The surface this nanobody covers on bacterial large ribosomal subunit protein uL29 is mostly helical, with a small contribution from a loop. It mixes aromatic and aliphatic side chains with charged ones, most of them lysines and arginines.

Target sequence: MKASELRKLSIDELRKKERELKENLFRLKFKLATGDLENTAQIRETRRDIARIKTILREYELEGQYGK

Starting nanobody (VHH) sequence: QVQLQESGGGLVQPGSSLRLSCAASGFTFSDYDMHWVRQAPGKGPEWVSIISDDGSRANYATSVKGRFSISRDNPSKTLYLQMNSLRPEDSAVYYCARDPGDVDVVTFGGILVDYRGQGTQVTVSS

A model of the two together, with the target as the first chain:
Amino acid sequence: MKASELRKLSIDELRKKERELKENLFRLKFKLATGDLENTAQIRETRRDIARIKTILREYELEGQYGK
Amino acid sequence: QVQLQESGGGLVQPGSSLRLSCAASGFTFSDYDMHWVRQAPGKGPEWVSIISDDGSRANYATSVKGRFSISRDNPSKTLYLQMNSLRPEDSAVYYCARDPGDVDVVTFGGILVDYRGQGTQVTVSS
Repeated sequence: MKASELRKLSIDELRKKERELKENLFRLKFKLATGDLENTAQIRETRRDIARIKTILREYELEGQYGK
Repeated sequence: QVQLQESGGGLVQPGSSLRLSCAASGFTFSDYDMHWVRQAPGKGPEWVSIISDDGSRANYATSVKGRFSISRDNPSKTLYLQMNSLRPEDSAVYYCARDPGDVDVVTFGGILVDYRGQGTQVTVSS
């Protein structure tokens, strides 16, 4: 998912998306370990999306989520 | 820096139980999913189990499901593997292994881990 598309989401939507991606990442790790993962790039892509969400959420926090 | 130290292995009879421990240091243990991986002589590493960073989810290889139970105690930075109904085919060196925390991929025989300990030997005599 592109960063520009993620930036359209609200803070609450981003937090929900982050949780969903973390759950999926655990499932992908299990599939990789058992040899059932057809597309191993899914792990890297999921990690990149989580990192993008964390960056966007940090930017919102710095812009004034905490009253500064 | 990252250190993982396995213990609790031994020589046991078929049908016995053992509990393996892994002491972790040099990193924030509670931030990482953790694995058990085993390696029998002359074979490649075999994935055994994974546990989530908060301990809420676990999965197992088909060969050990129903017999083995993975757990962790984050305050004491310790990972466990309870092994019940042991069989001769479970004989191996058992490794505690950390799942990578970033986007880089590191493998141990096709298993996604970045660090492992020196292992503890489990031998189930026939």

The structures here are computed, so every effect on binding is a prediction and not a measurement. Numbering runs sequentially along each chain, without an antibody scheme, and CDR1, CDR2 and CDR3 are the nanobody's variable loops. Each mutant is compared with the reference, the best design up to that point. The first reference is the starting design, which has no reliable modeled position on the target.

Ile50→Val, in the binder's CDR2, decreases predicted affinity. Valine keeps isoleucine's branched, nonpolar character but is one carbon smaller, so it may offer less surface to bury. Neither design is placed firmly enough to identify a lost contact, and Ile50 stays.

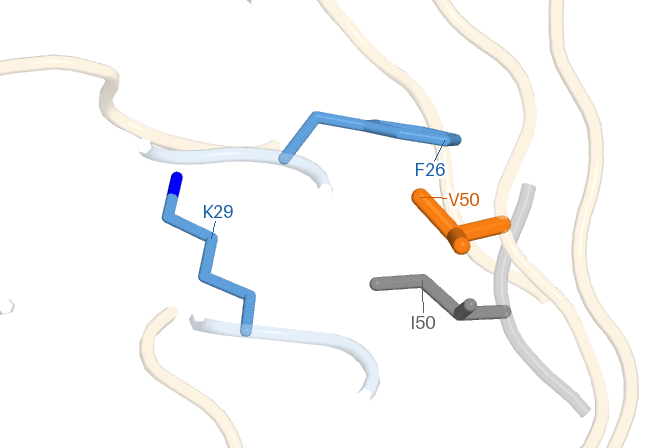
Ile50→Val near target Phe26 and Lys29, with the old side chain in gray, the new one in orange and target residues in blue. Here and below, any dashes link polar atoms that lie close in one sampled model; the text follows the consensus of the predictions, so the two can differ.

The CDR3 pair Asp99→Gly/Leu112→Met is computed to be unfavorable. It removes a negative charge, frees the backbone at position 99 and makes the side chain at 112 more flexible. The binding geometry remains uncertain, and the cost cannot be assigned to either change alone.

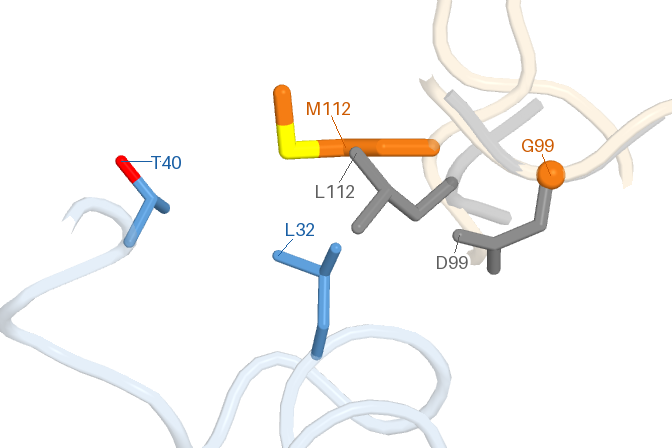
Asp99→Gly/Leu112→Met with target Leu32 and Thr40, the old binder superimposed on the new pose.

With Leu112→Val alone, predicted affinity is about the same. A smaller hydrophobic residue seems tolerated in this background, although without a settled pose that says little about its surroundings. The starting design remains the reference.

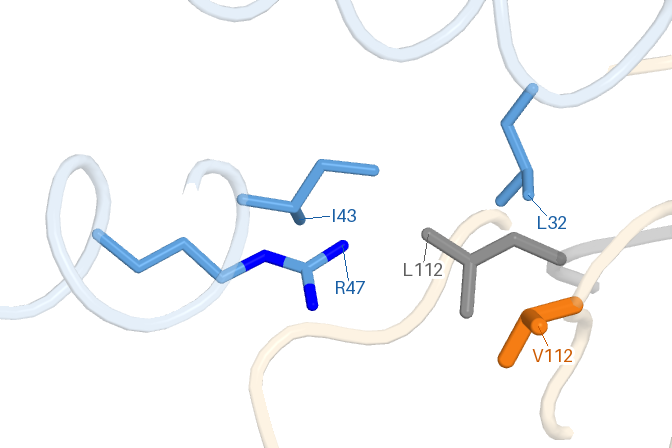
Leu112→Val beside target Leu32, Ile43 and Arg47.

Asp99→Arg lowers predicted affinity. This mutant reverses a charge in CDR3 and lengthens the side chain. A positive charge could be unwelcome near a surface rich in lysine and arginine, but there are no dependable contacts to support that inference.

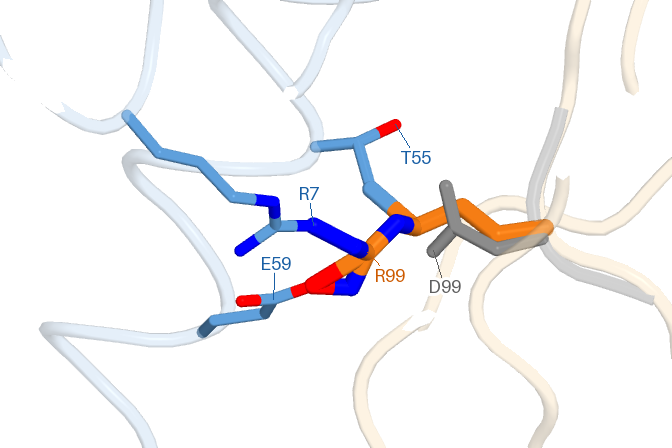
Asp99→Arg with target Arg7, Thr55 and Glu59, the old binder superimposed on the new pose.

For Asp33→Asn/Leu112→Thr, predicted affinity decreases. The first change neutralizes an acid in CDR1 while preserving its shape, and the second puts a smaller, more polar residue in CDR3. Either loss, of charge or of nonpolar surface, might matter, but the changes come together and the complex is still poorly defined. Neither is kept.

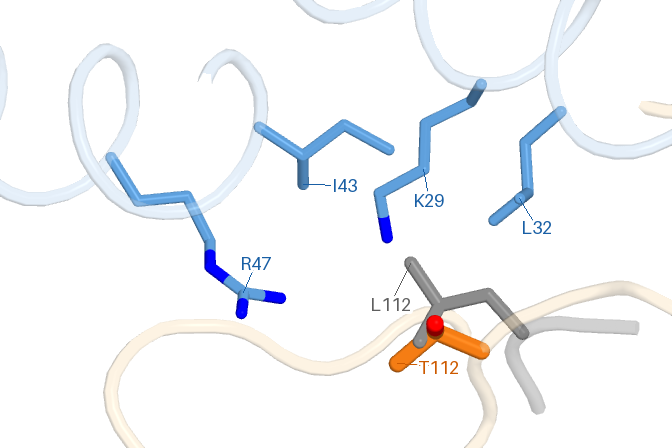
Leu112→Thr among target Lys29, Leu32, Ile43 and Arg47.

Gly110→Val is computed to be roughly neutral. Valine adds bulk and restricts the backbone of CDR3, yet the nanobody still finds no clear placement on the target. The reference keeps its glycine.

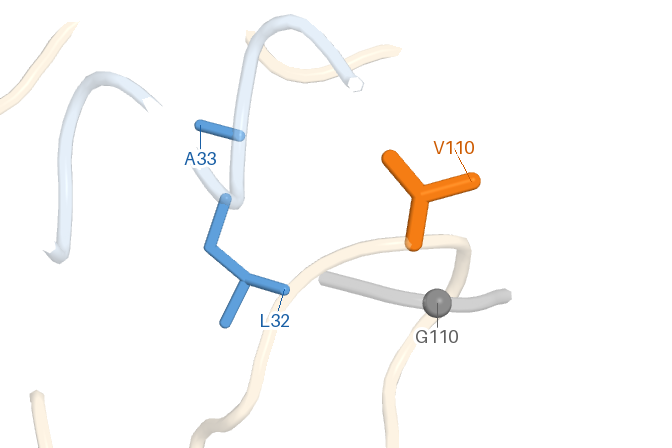
Gly110→Val near target Leu32 and Ala33.

In CDR2, Ala58→Pro is computed to be unfavorable. Proline constrains the backbone and removes an amide hydrogen, which could disturb the local fold. With both poses uncertain, contacts cannot explain the result, and Ala58 is retained.

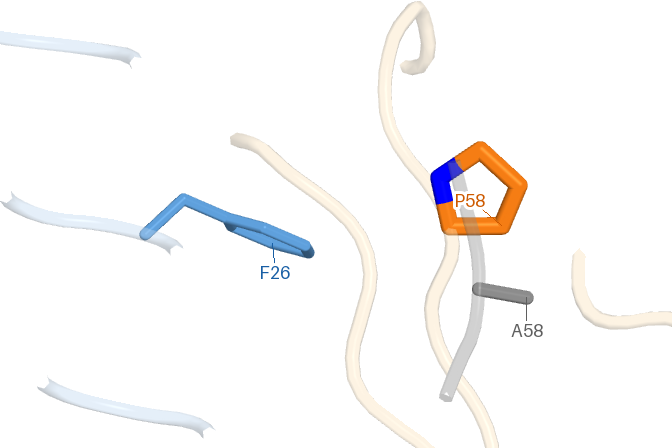
Ala58→Pro with target Phe26.

At the neighboring position, Asn59→Arg increases predicted affinity. The nanobody now adopts a credible pose, in which its Arg59 lies against target Phe26 and Phe30. Arginine is more than a charge: its long aliphatic stem and flat guanidinium group can both rest on aromatic rings, which plausibly suits this patch better than the short asparagine does. This mutant becomes the reference.

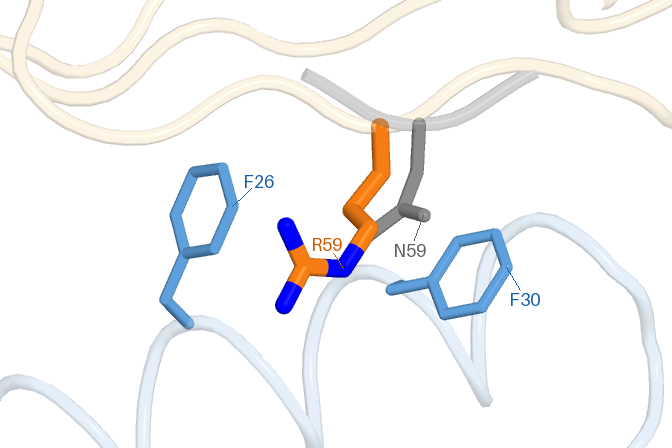
Asn59→Arg beside target Phe26 and Phe30.

Val103→Asp, in CDR3, is computed to be favorable. Neither valine nor aspartate holds a persistent target contact at this stage, but elsewhere in the loop, binder Ile111 now packs against target Ala33. The acid may shift the loop's conformation or complement the site's overall positive charge, though both explanations are indirect. Asp103 is carried forward with Arg59.

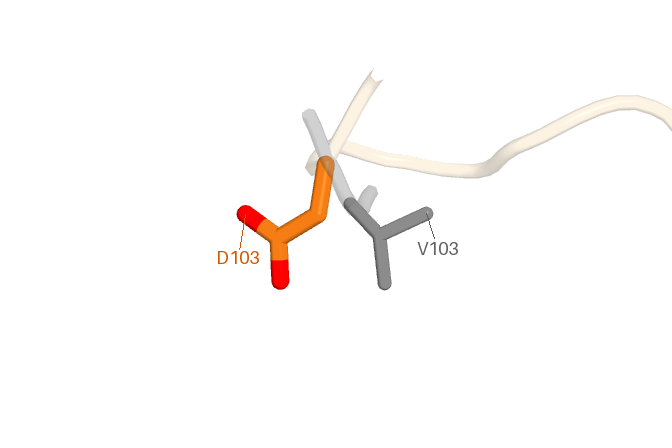
Val103→Asp, with no target residue near enough to draw.

Ser52→Tyr causes a large decrease in predicted affinity. In the reference, this small CDR2 serine sits against target Phe26, whereas the mutant has no well-defined placement at all. A likely reading is that the bulky, rigid ring cannot fit where serine does. An aromatic residue on the target does not always call for an aromatic partner.

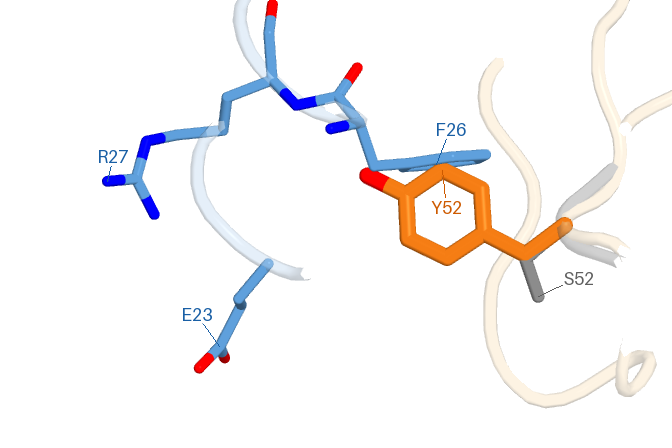
Ser52→Tyr with target Glu23, Phe26 and Arg27, the mutant overlaid on the earlier design's pose.

Predicted affinity increases with Thr107→Arg. The threonine in CDR3 has no lasting contact with the target, and the arginine only grazes target Leu32 and Thr40. A clearer difference appears at binder Asp103, which gains a salt bridge to target Arg48. The benefit may therefore come from repositioning the loop so that an existing acid reaches a partner. Arg107 joins the reference.

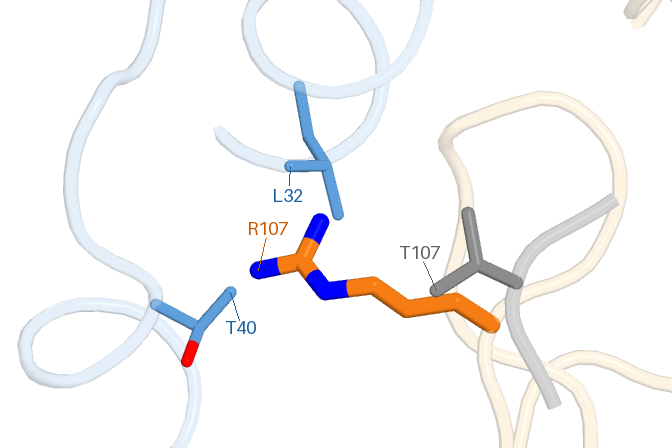
Thr107→Arg near target Leu32 and Thr40.

Arg59→Asn, which restores the starting residue in this newer background, is computed to be unfavorable. Both side chains touch target Phe30 in this comparison, so the contacts alone do not explain the difference. Arginine may simply cover the aromatic surface more fully. The result agrees with the earlier change in the opposite direction, and Arg59 stays.

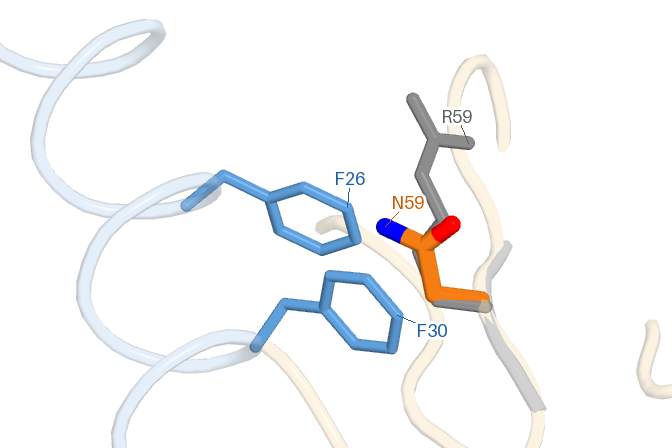
Arg59→Asn beside target Phe26 and Phe30.

The double mutant Asp102→Thr/Gly109→Ala raises predicted affinity. Binder Asp102 only brushes target Arg47, whereas Thr102 forms a backbone hydrogen bond with it. Position 109 makes no consistent contact as either glycine or alanine, and binder Asp99 loses its salt bridge to target Arg47.

CDR3 may be settling differently around that arginine, perhaps with alanine stiffening the loop, but neither change can be credited separately. Evidently a design can give up an acid and a salt bridge at a basic site and still gain in predicted affinity. Both changes enter the reference.

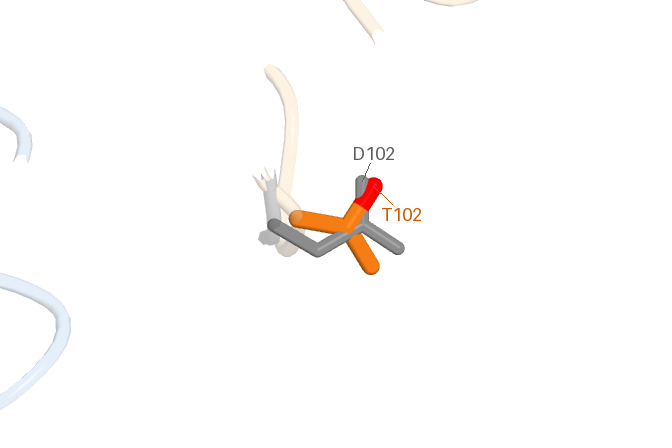
Asp102→Thr, shown without any target residues.

Ser52→Arg leaves predicted affinity essentially unchanged. Arginine keeps the packing against target Phe26, adds packing against Lys22 and forms a salt bridge with Glu23. However, it also brings its positive charge close to that of Lys22, and binder Arg57 stops packing against target Glu23. These gains and costs appear to cancel. Since arginine is tolerated where tyrosine is not, flexibility or shape probably matters here more than size alone. The reference keeps Ser52.

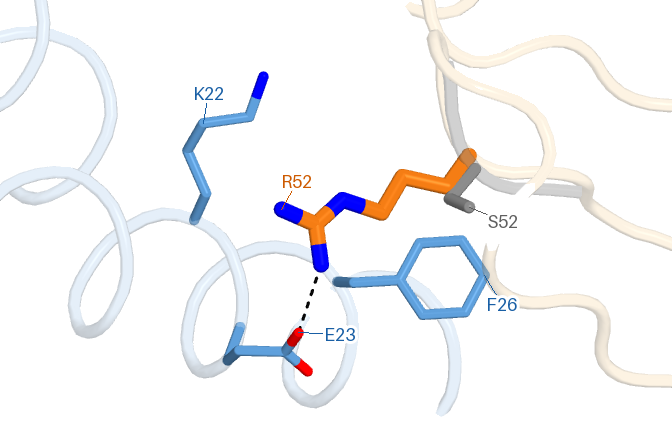
Ser52→Arg among target Lys22, Glu23 and Phe26.

Asp99→Trp is computed to be strongly unfavorable. The aspartate both packs against target Lys29 and forms a salt bridge with it. Tryptophan keeps the packing and reaches target Leu32 and Ile43, but cannot pair with the charge. Elsewhere, binder Asp33 gains packing against target Lys29 and binder Gly101 gains a backbone hydrogen bond to target Arg47, while binder Asp53 loses its salt bridge to target Lys22.

The added contacts apparently fail to repay the lost charge pairs. A need for an acid at position 99 would also fit the earlier glycine and arginine mutants, although the glycine came with a second change.

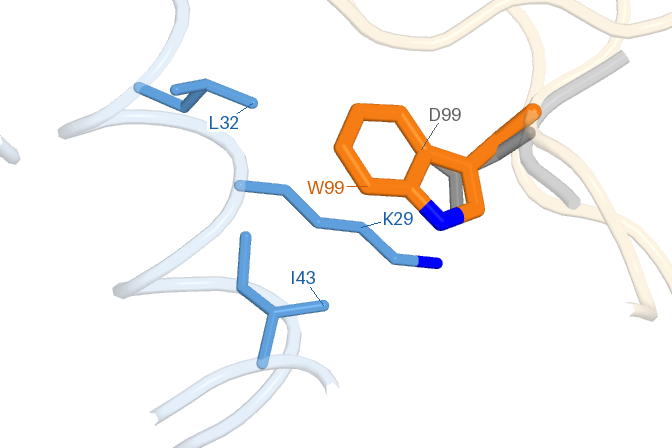
Asp99→Trp with target Lys29, Leu32 and Ile43.

With Ile50→Asn, predicted affinity decreases sharply. Isoleucine rests against target Phe26 and Lys29, and with asparagine the nanobody no longer has a dependable pose. A polar amide is probably a poor match for an aromatic ring and the nonpolar stem of a lysine. Together with the valine mutant, this suggests that position 50 needs both hydrophobicity and sufficient reach.

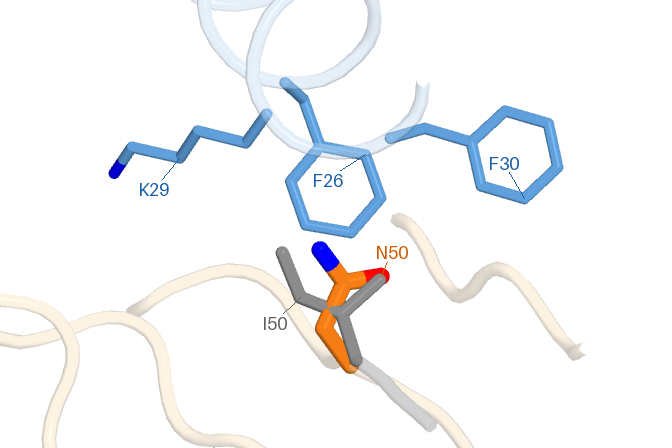
Ile50→Asn near target Phe26, Lys29 and Phe30.

The best design overall carries Asn59→Arg/Asp102→Thr/Val103→Asp/Thr107→Arg/Gly109→Ala. Its predicted binding is far better than that of the starting design, and its interface is modeled with moderate confidence.

Final nanobody sequence: QVQLQESGGGLVQPGSSLRLSCAASGFTFSDYDMHWVRQAPGKGPEWVSIISDDGSRARYATSVKGRFSISRDNPSKTLYLQMNSLRPEDSAVYYCARDPGTDDVVRFAGILVDYRGQGTQVTVSS

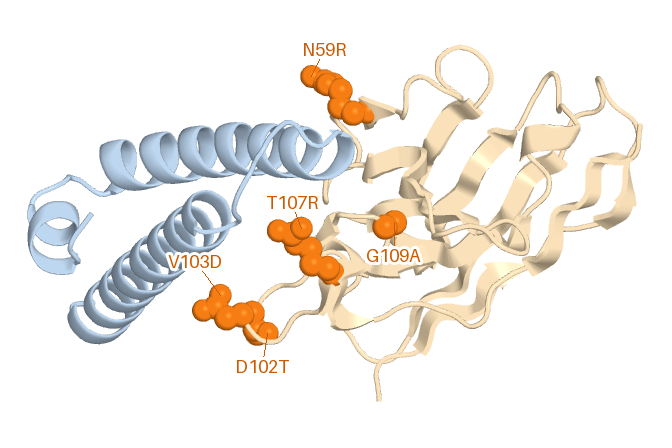
The whole final complex, with the target in pale blue, the binder in pale orange and the side chains that differ from the start as orange spheres.

The predictions favor a binder that covers the target's aromatic patch closely. Binder Ile50, Ser52, Arg57 and Arg59 gather around target Phe26, while Arg59 and framework Trp47 cover target Phe30. Position 50 does best with the nonpolar reach of isoleucine, position 59 prefers arginine to asparagine, and position 52 accepts a small serine or a flexible arginine. Nonpolar contact continues with binder Trp47 and Ile111 against target Ala33, and binder Leu112 against target Leu32 and Thr40.

Around that patch, the models favor matched charges. Binder Asp33 and Asp99 pair with target Lys29, binder Asp53 with target Lys22, and binder Asp103 with target Arg47 and Arg48, while also lying against Arg44. Binder Arg57 meets the target's acidic Glu23. CDR3 adds backbone hydrogen bonds from Pro100 and Thr102 to target Arg47, and it does better with Arg107 and with the Thr102 and Ala109 pair, possibly through their effect on loop shape.

The changes to avoid, by these predictions, are a shorter or polar residue at binder position 50, a bulky ring at 52, proline at 58 and loss of the acid at 99, even when its replacement touches more of the target.